Mutants of a minibinder against an Alistipes DUF4840 domain-containing protein

The target is a DUF4840 domain-containing protein from Alistipes.

Target sequence: MKTFFGKSWMAVLLAGACCVMVACDDDDNGGGQTPPPTEPDITAVCGDYAGTMSVVEAAPAADGEEPAGTAIEAVVSEAEISFTDFPIRDLVVKVLGTEEGVDEIVAAIGQVDYRVPYTAVMSEDKATVAMTLAPEALKLTLPSGGEGDGEMSDIEIEVSITAEADAVYTLESGKLLFGLAATGVKVGGVDMEAFEPFSLAFDLLQK

Starting binder sequence: SELMRVRREIREFRELFERYKGRFTANQVGFFYSLYKEAEKEKDLKEKKKFLKDAQRLFRILMKKQ

Here is the predicted structure of the unmutated complex.
């Protein structure tokens, strides 16, 4: 921490000039006794993000090594990664094992918001922030289709989500990379015993 | 009794599902068996009916596309 003058928010506006500072390994005696600039801290991860979410499968052939993802946006606060209108189509396809009938089910579920709480630690070299994720279960509600006899309730679908590794935020680029795993499904409170786990990969860029 | 009627309806649903089981993916078959199993063993009549109704609704939704 002690060898670099940190970047103030004004120094961030001079990021082009600060890139030249990377060539100055000897920044220990830049000038007078001014207080050091504001050092980067873990709140640098906060902000608006856009990028892709994709289902992690066996890698395609080298010519197609970047599989298409679903466009996604997130907001990172000091406590959590938040998604509004989380894209559920590919997840529903995986749960059902087919694309047939999925669009009707996705439409009936409607908008899904999703939270991933986290804690964060700056790396020793101040280049990255490691974020230990505590993802919530993903909760989907399939509304009652109509007024049946008696008391009809919505069908609650709960997908158990885990994170196997820290998310990594890179300060220079604003990239945020992480994966989540869907490890189980409950429908109406009932475990789906034949569920095959799968993973989601997130590739986000701070706006 | 209403309990005996609900038990009969669960049995009838299972027979219907088994007739069409080949039209579903393995994931969907596992899903229906999980719901059916819970409906059979649930002792509270309201919850038993809920599990049956959930299974029946999803069956109708998935069958519409076939």
């Amino acid at each position: 921490m002690k060898t670099f003058f940190g970047k103030s928010w004004m120094a961030v506006l001079l990021a082009g000039a600060c890139c030249v500072m990377v060539a100055c390994d000897d920044d220990d005696n830049g000038g007078g006794q001014t207080p050091p600039p504001t050092e980067p801290d873990i709140t640098a991860v906060c902000g608006d993000y856009a990028g892709t979410m994709s289902v992690v499968e066996a890698a395609p052939a080298a010519d197609g090594e970047e599989p298409a993802g679903t466009a996604i946006e997130a907001v990172v606060s000091e406590a959590e990664i938040s998604f509004t209108d989380f894209p559920i189509r590919d997840l529903v396809v995986k749960v059902l094992g087919t694309e047939e009938g999925v669009d009707e089910i996705v439409a009936a579920i409607g908008q899904v918001d999703y939270r991933v709480p986290y804690t964060a630690v700056m790396s020793e070299d101040k280049a990255t922030v490691a974020m230990t994720l505590a993802p919530e279960a993903l909760k989907l509600t399939l509304p009652s289709g109509g007024e049946g006899d008696g008391e009809m309730s919505d069908i609650e679908i709960e997908v158990s989500i885990t994170a196997e590794a820290d998310a990594v935020y890179t300060l220079e680029s604003g990239k945020l990379l992480f994966g989540l795993a869907a490890t189980g499904v409950k429908v109406g409170g009932v475990d789906m015993e034949a569920f095959e786990p799968f993973s989601l990969a997130f590739d986000l860029l701070q706006k | 009794s209403e309990l005996m009627r609900v038990r009969r309806e669960i049995r009838e649903f299972r027979e219907l599902f088994e007739r069409y089981k080949g039209r579903f993916t393995a994931n969907q078959v596992g899903f229906f068996y999980s719901l059916y199993k819970e409906a059979e063993k649930e002792k509270d009549l309201k919850e038993k009916k809920k599990f049956l109704k959930d299974a029946q609704r999803l069956f109708r939704i998935l069958m519409k596309k076939q």

All structures and effects on binding described here are predicted by computation, and none has been measured.

The K37R mutation, in the binder's second helix, is expected to hurt binding. In the parent, meaning the best design so far, Lys37 only grazes Glu193 of the target. Arginine keeps the positive charge, yet the mutant cannot be placed reliably on the target. So marginal a contact does not explain the result, and Lys37 stays.

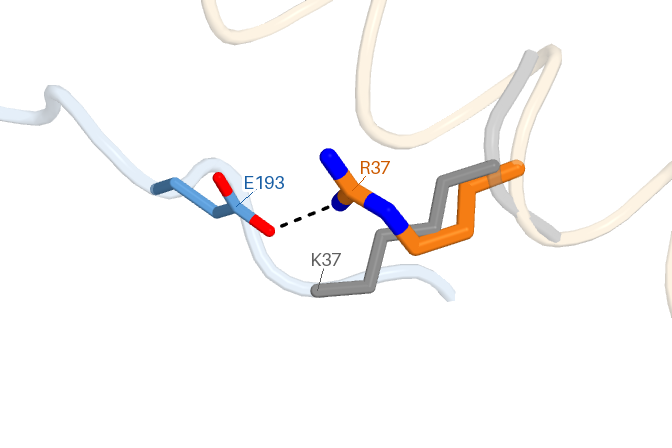
K37R beside target Glu193, with the old side chain in gray, the new one in orange and the target in blue. Only one of the repeated predictions is pictured each time, with dashes for its possible hydrogen bonds; the description keeps to bonds found in a majority of the models.

The triple mutant R57F/L58I/K65N, altered along the third helix, is predicted to bind worse. The parent's Arg57 lies against target Ser144, Met152 and Ile155, its Leu58 against Ile155, and its Lys65 against Glu100 and Gly101. The mutant has no dependable bound model, so its contacts are unknown and no single mutation can be blamed. All three are dropped.

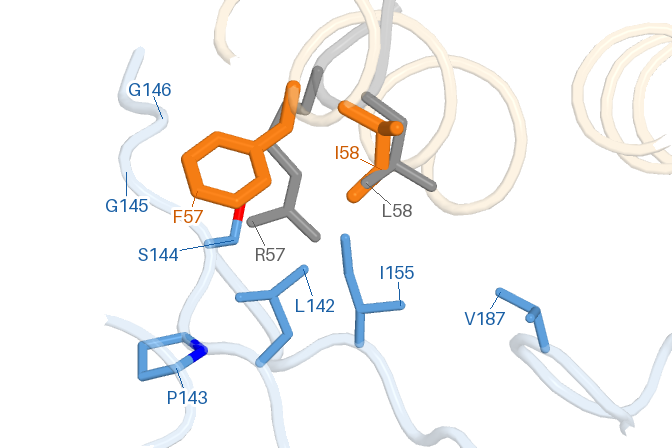
R57F and L58I near target Leu142, Ser144, Ile155 and Val187.

T25L, in the loop before the second helix, is expected to hurt. Binder Thr25 hydrogen bonds to the backbone of target Leu96 and rests against Thr98. Leucine has no hydroxyl to make that bond, which may be why the mutant's position on the target becomes uncertain. The parent is retained.

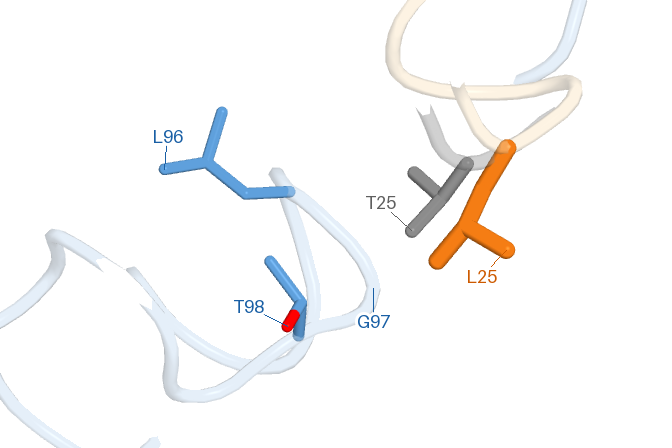
T25L beside target Leu96, Gly97 and Thr98.

With D54F in the third helix, the design is predicted to bind worse. Binder Asp54 touches target Ile155, a hydrophobic neighbor that might seem to suit phenylalanine, but no trustworthy arrangement of the complex emerges. The ring may be too large for the space, although there are no new contacts to confirm this. Asp54 is kept.

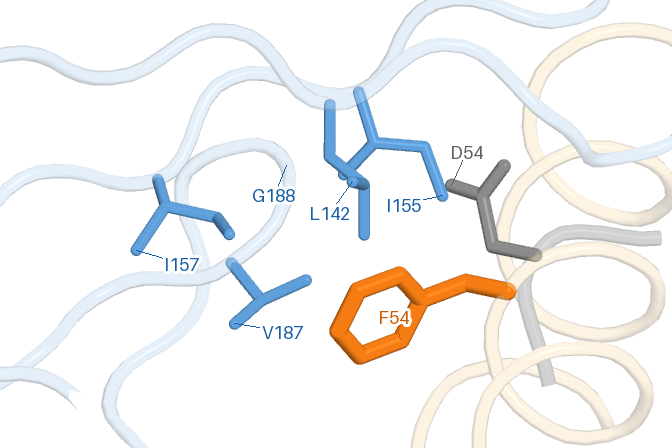
D54F among target Leu142, Ile155, Ile157, Val187 and Gly188.

K65A, near the end of the third helix, is expected to help. Binder Lys65 meets target Glu100 and Gly101, whereas alanine reaches only Gly101. Binder Asp54 and Leu58 also loosen their contact with target Ile155. Lost contacts do not readily explain a gain, but a compact residue that favors helices may fit here better than a long, flexible lysine. This mutant becomes the parent.

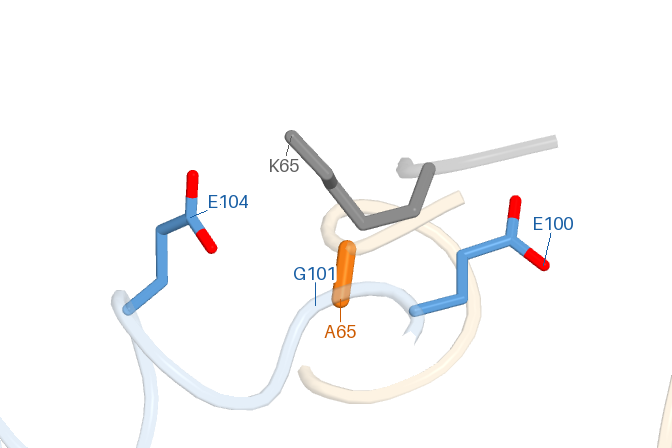
K65A near target Glu100, Gly101 and Glu104.

The F31I mutant, changed in the second helix, is predicted to bind better. In the current parent, Phe31 contacts target Val95 and Met192; isoleucine keeps Met192 and exchanges Val95 for Val187. Nearby, binder Asn27 gains contact with target Gly97, and binder Gln28 with target Leu96. The smaller side chain probably preserves hydrophobic contact while letting the start of the helix settle closer. F31I is carried forward.

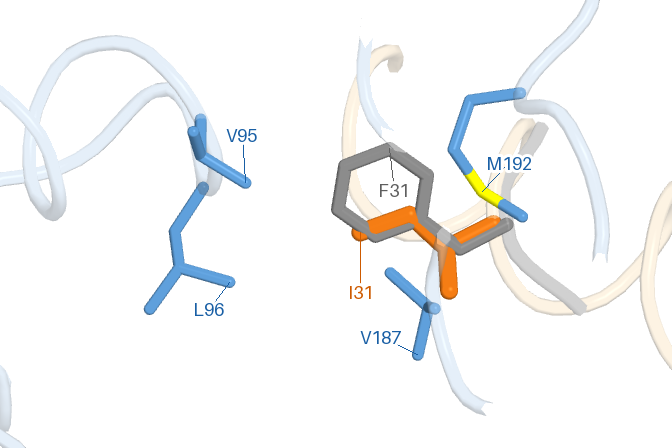
F31I among target Val95, Leu96, Val187 and Met192.

In the third helix, K50Q is expected to hurt. Binder Lys50 donates a hydrogen bond to the backbone of target Gly188, while glutamine bonds to target Ser153 instead. Binder Ser34 also picks up a bond to the backbone of target Asp191. In this parent the new bonds apparently do not make up for losing the lysine's bond or its charge, and the mutant is set aside.

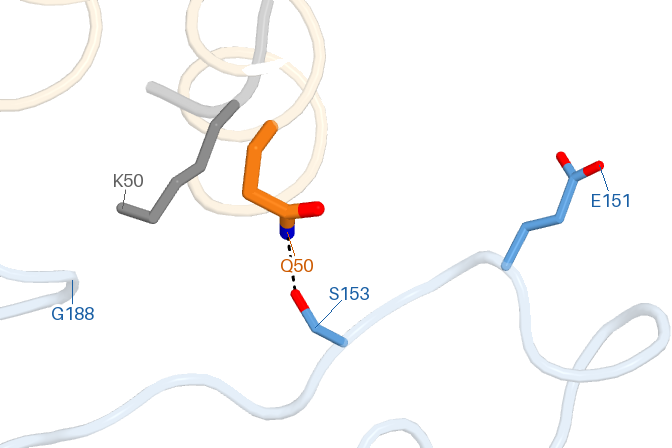
K50Q with target Glu151, Ser153 and Gly188.

The L58T mutant, also in the third helix, is predicted to bind far worse. Binder Leu58 makes only light contact with target Leu142, Ile155 and Val187. Threonine just brushes Ile155, and binder Arg57 loses target Met152. The penalty is larger than these contacts suggest. Leucine may shield the hydrophobic patch and support the helix, both of which a short, polar, β-branched residue would do poorly. Leu58 remains.

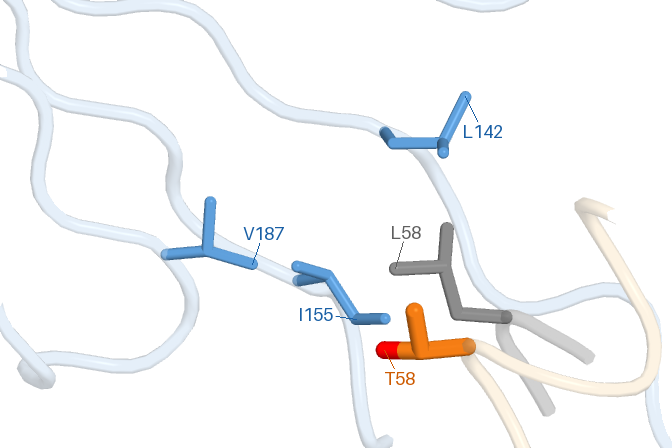
L58T facing target Leu142, Ile155 and Val187.

A65I returns to the end of the third helix and is expected to help. Binder Ala65 touches only target Gly101, and isoleucine extends the contact to Ile105. This hydrophobic pairing seems to outweigh the losses elsewhere: binder Ile31 leaves target Val187, and binder Arg57 gives up a hydrogen bond to the backbone of target Pro143. The parent now carries Ile65.

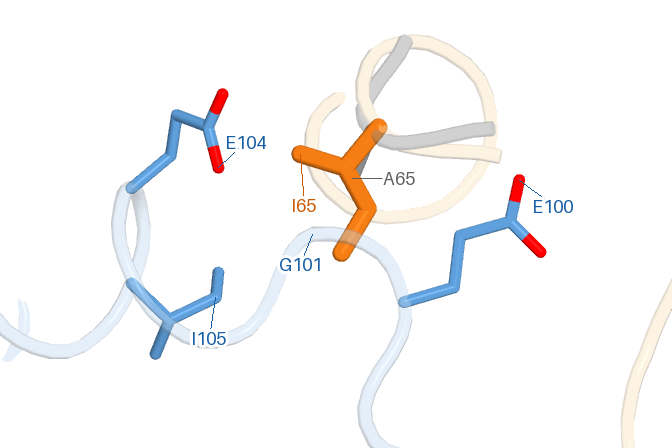
A65I near target Glu100, Gly101, Glu104 and Ile105.

Y36I/K53Y/R57S, spanning the second and third helices, is predicted to bind better. Binder position 36 has no consistent contact with the target before or after. Binder Lys53 has none either, but Tyr53 reaches target Glu151, and Ser57 touches target Ile155 as arginine did. Elsewhere, binder Asn27 gains target Met192, binder Ile31 regains target Val187, and binder Ser34 shifts from target Met192 to Val190. The tyrosine ring is a plausible contributor, though the mutations' effects cannot be separated. All three are adopted.

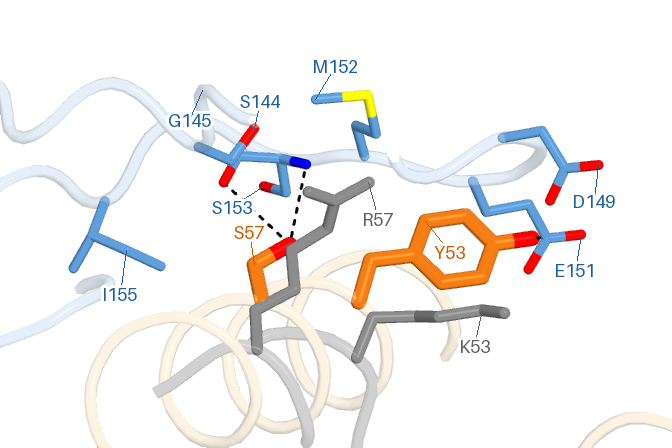
R57S and K53Y near target Ser144, Glu151, Met152 and Ile155.

Together, the third-helix mutations K50Q/F51L are expected to help. Binder Lys50 by now only skims target Gly188, whereas Gln50 lies against target Met152 and Ser153 and hydrogen bonds to the Ser153 backbone. Binder Phe51 rests on target Val190, while Leu51 has only faint contact with it and with Gly188. Binder Leu35 gains target Val187, binder Tyr53 gains target Ser144, and binder Ser34 moves back to target Met192. In exchange, binder Asn27 loses Met192 and binder Asp54 loses a hydrogen bond to Ser153. Since K50Q alone was unfavorable in an earlier parent, the gain may come from Leu51, or from glutamine fitting better among altered neighbors. The double mutant becomes the parent.

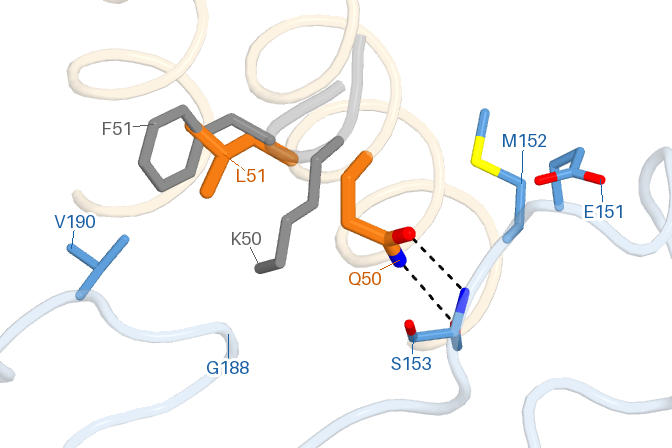
K50Q and F51L with target Met152, Ser153, Gly188 and Val190.

E38I, in the second helix, is predicted to leave binding about the same. Both side chains contact target Val190, and binder Ile65 loses touch with target Glu104. The nonpolar stem of glutamate may already supply what this valine needs, leaving little for isoleucine to add. The parent keeps Glu38.

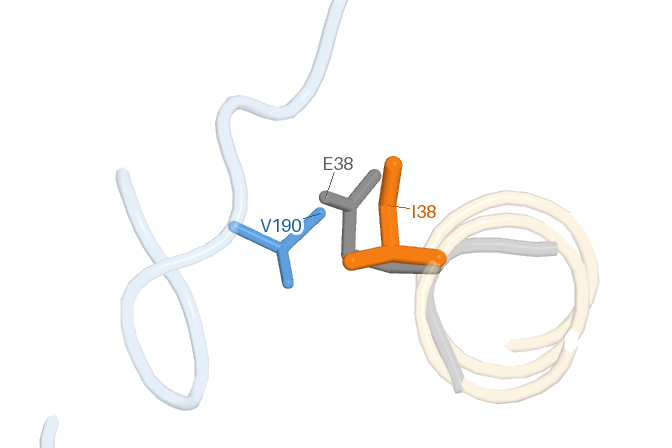
E38I beside target Val190.

The Q50V/L58I/L62R mutant, altered along the third helix, is predicted to bind much worse. Binder Val50 retains target Met152 but loses glutamine's contact and hydrogen bond with Ser153. Binder Ile58 still touches target Ile155. Binder Leu62 lies against target Leu96, whereas Arg62 contacts Ile105 and bonds to the Glu100 backbone. Binder Tyr53 gains a hydrogen bond to target Ser144, but binder Arg60 loses its bond to that residue's backbone, and binder Ile31 parts from target Val187. The lost glutamine bond, β-branching in the helix and a charge near hydrophobic residues could each contribute. None of these mutations is kept.

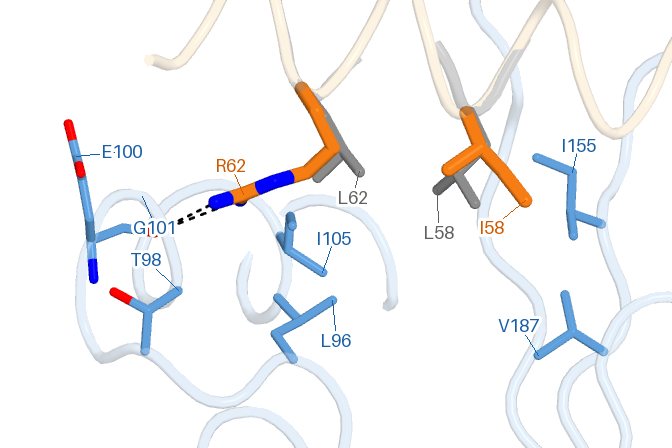
L62R and L58I near target Leu96, Glu100, Ile105 and Ile155.

Back in the binder's loop, T25S is expected to make little difference. Serine preserves the hydrogen bond to the backbone of target Leu96 and the contact with Gly97, though not that with Thr98. Binder Gln66 gains target Glu100, while target Leu96 loses its bond with binder Gln28 and its contact with binder Leu62. Read alongside T25L, this suggests that a small side chain with a hydroxyl matters more than threonine's methyl group. Thr25 stays.

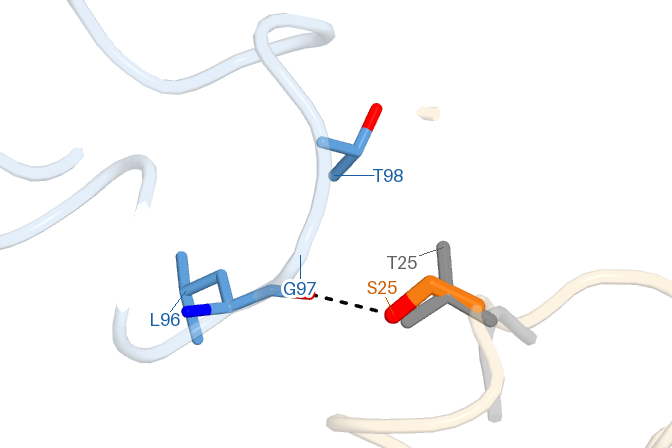
T25S beside target Leu96, Gly97 and Thr98.

The R60L mutant, in the third helix, is predicted to bind about as well as the parent. Binder Arg60 hydrogen bonds to the backbone of target Ser144, and leucine makes no lasting contact. The bond appears to be worth little, perhaps because it ties a flexible side chain to a glycine-rich loop. The parent is unchanged.

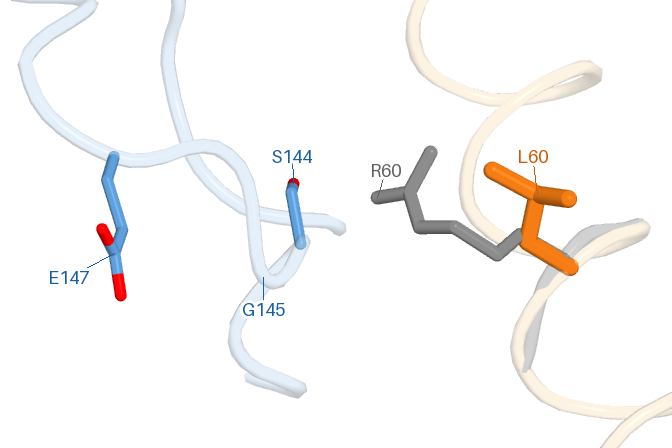
R60L near target Ser144, Gly145 and Glu147.

The best design overall carries F31I/Y36I/K50Q/F51L/K53Y/R57S/K65I. It is predicted to bind far better than the starting design, and its interface is modelled with confidence.

Final binder sequence: SELMRVRREIREFRELFERYKGRFTANQVGIFYSLIKEAEKEKDLKEKKQLLYDAQSLFRILMKIQ

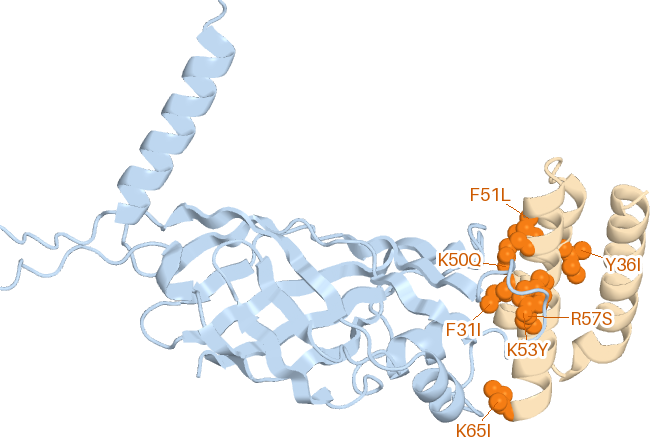
The final complex, with the target in pale blue, the binder in pale orange and the side chains that differ from the start as orange spheres.

The predictions favor a binder that offers hydrogen bonds to the target's exposed backbone and medium-sized aliphatic side chains to its hydrophobic patches. Binder Thr25, Asn27 and Gln28 bond to the backbone of target Lys94 to Leu96, with threonine or serine both suitable at position 25. Isoleucine is preferred at binder position 31, against target Val187 and Met192, and at 65, where it reaches target Ile105. Binder Leu35 covers target Val187 and Val190, while Leu58 and Leu62 meet target Ile155 and Leu96, respectively. Along the target stretch from Ser144 to Ile155, the favored binder residues are a hydrogen-bonding Gln50, an aromatic Tyr53 and a small Ser57, although each is supported only in combination with other mutations.

The predictions argue most clearly against threonine at binder position 58, and also against leucine at 25, phenylalanine at 54, arginine at 37, and the combinations R57F/L58I/K65N and Q50V/L58I/L62R. Added hydrophobicity is expected to help only where it fits the target, as at position 65, and brings no predicted gain at 38 or 60.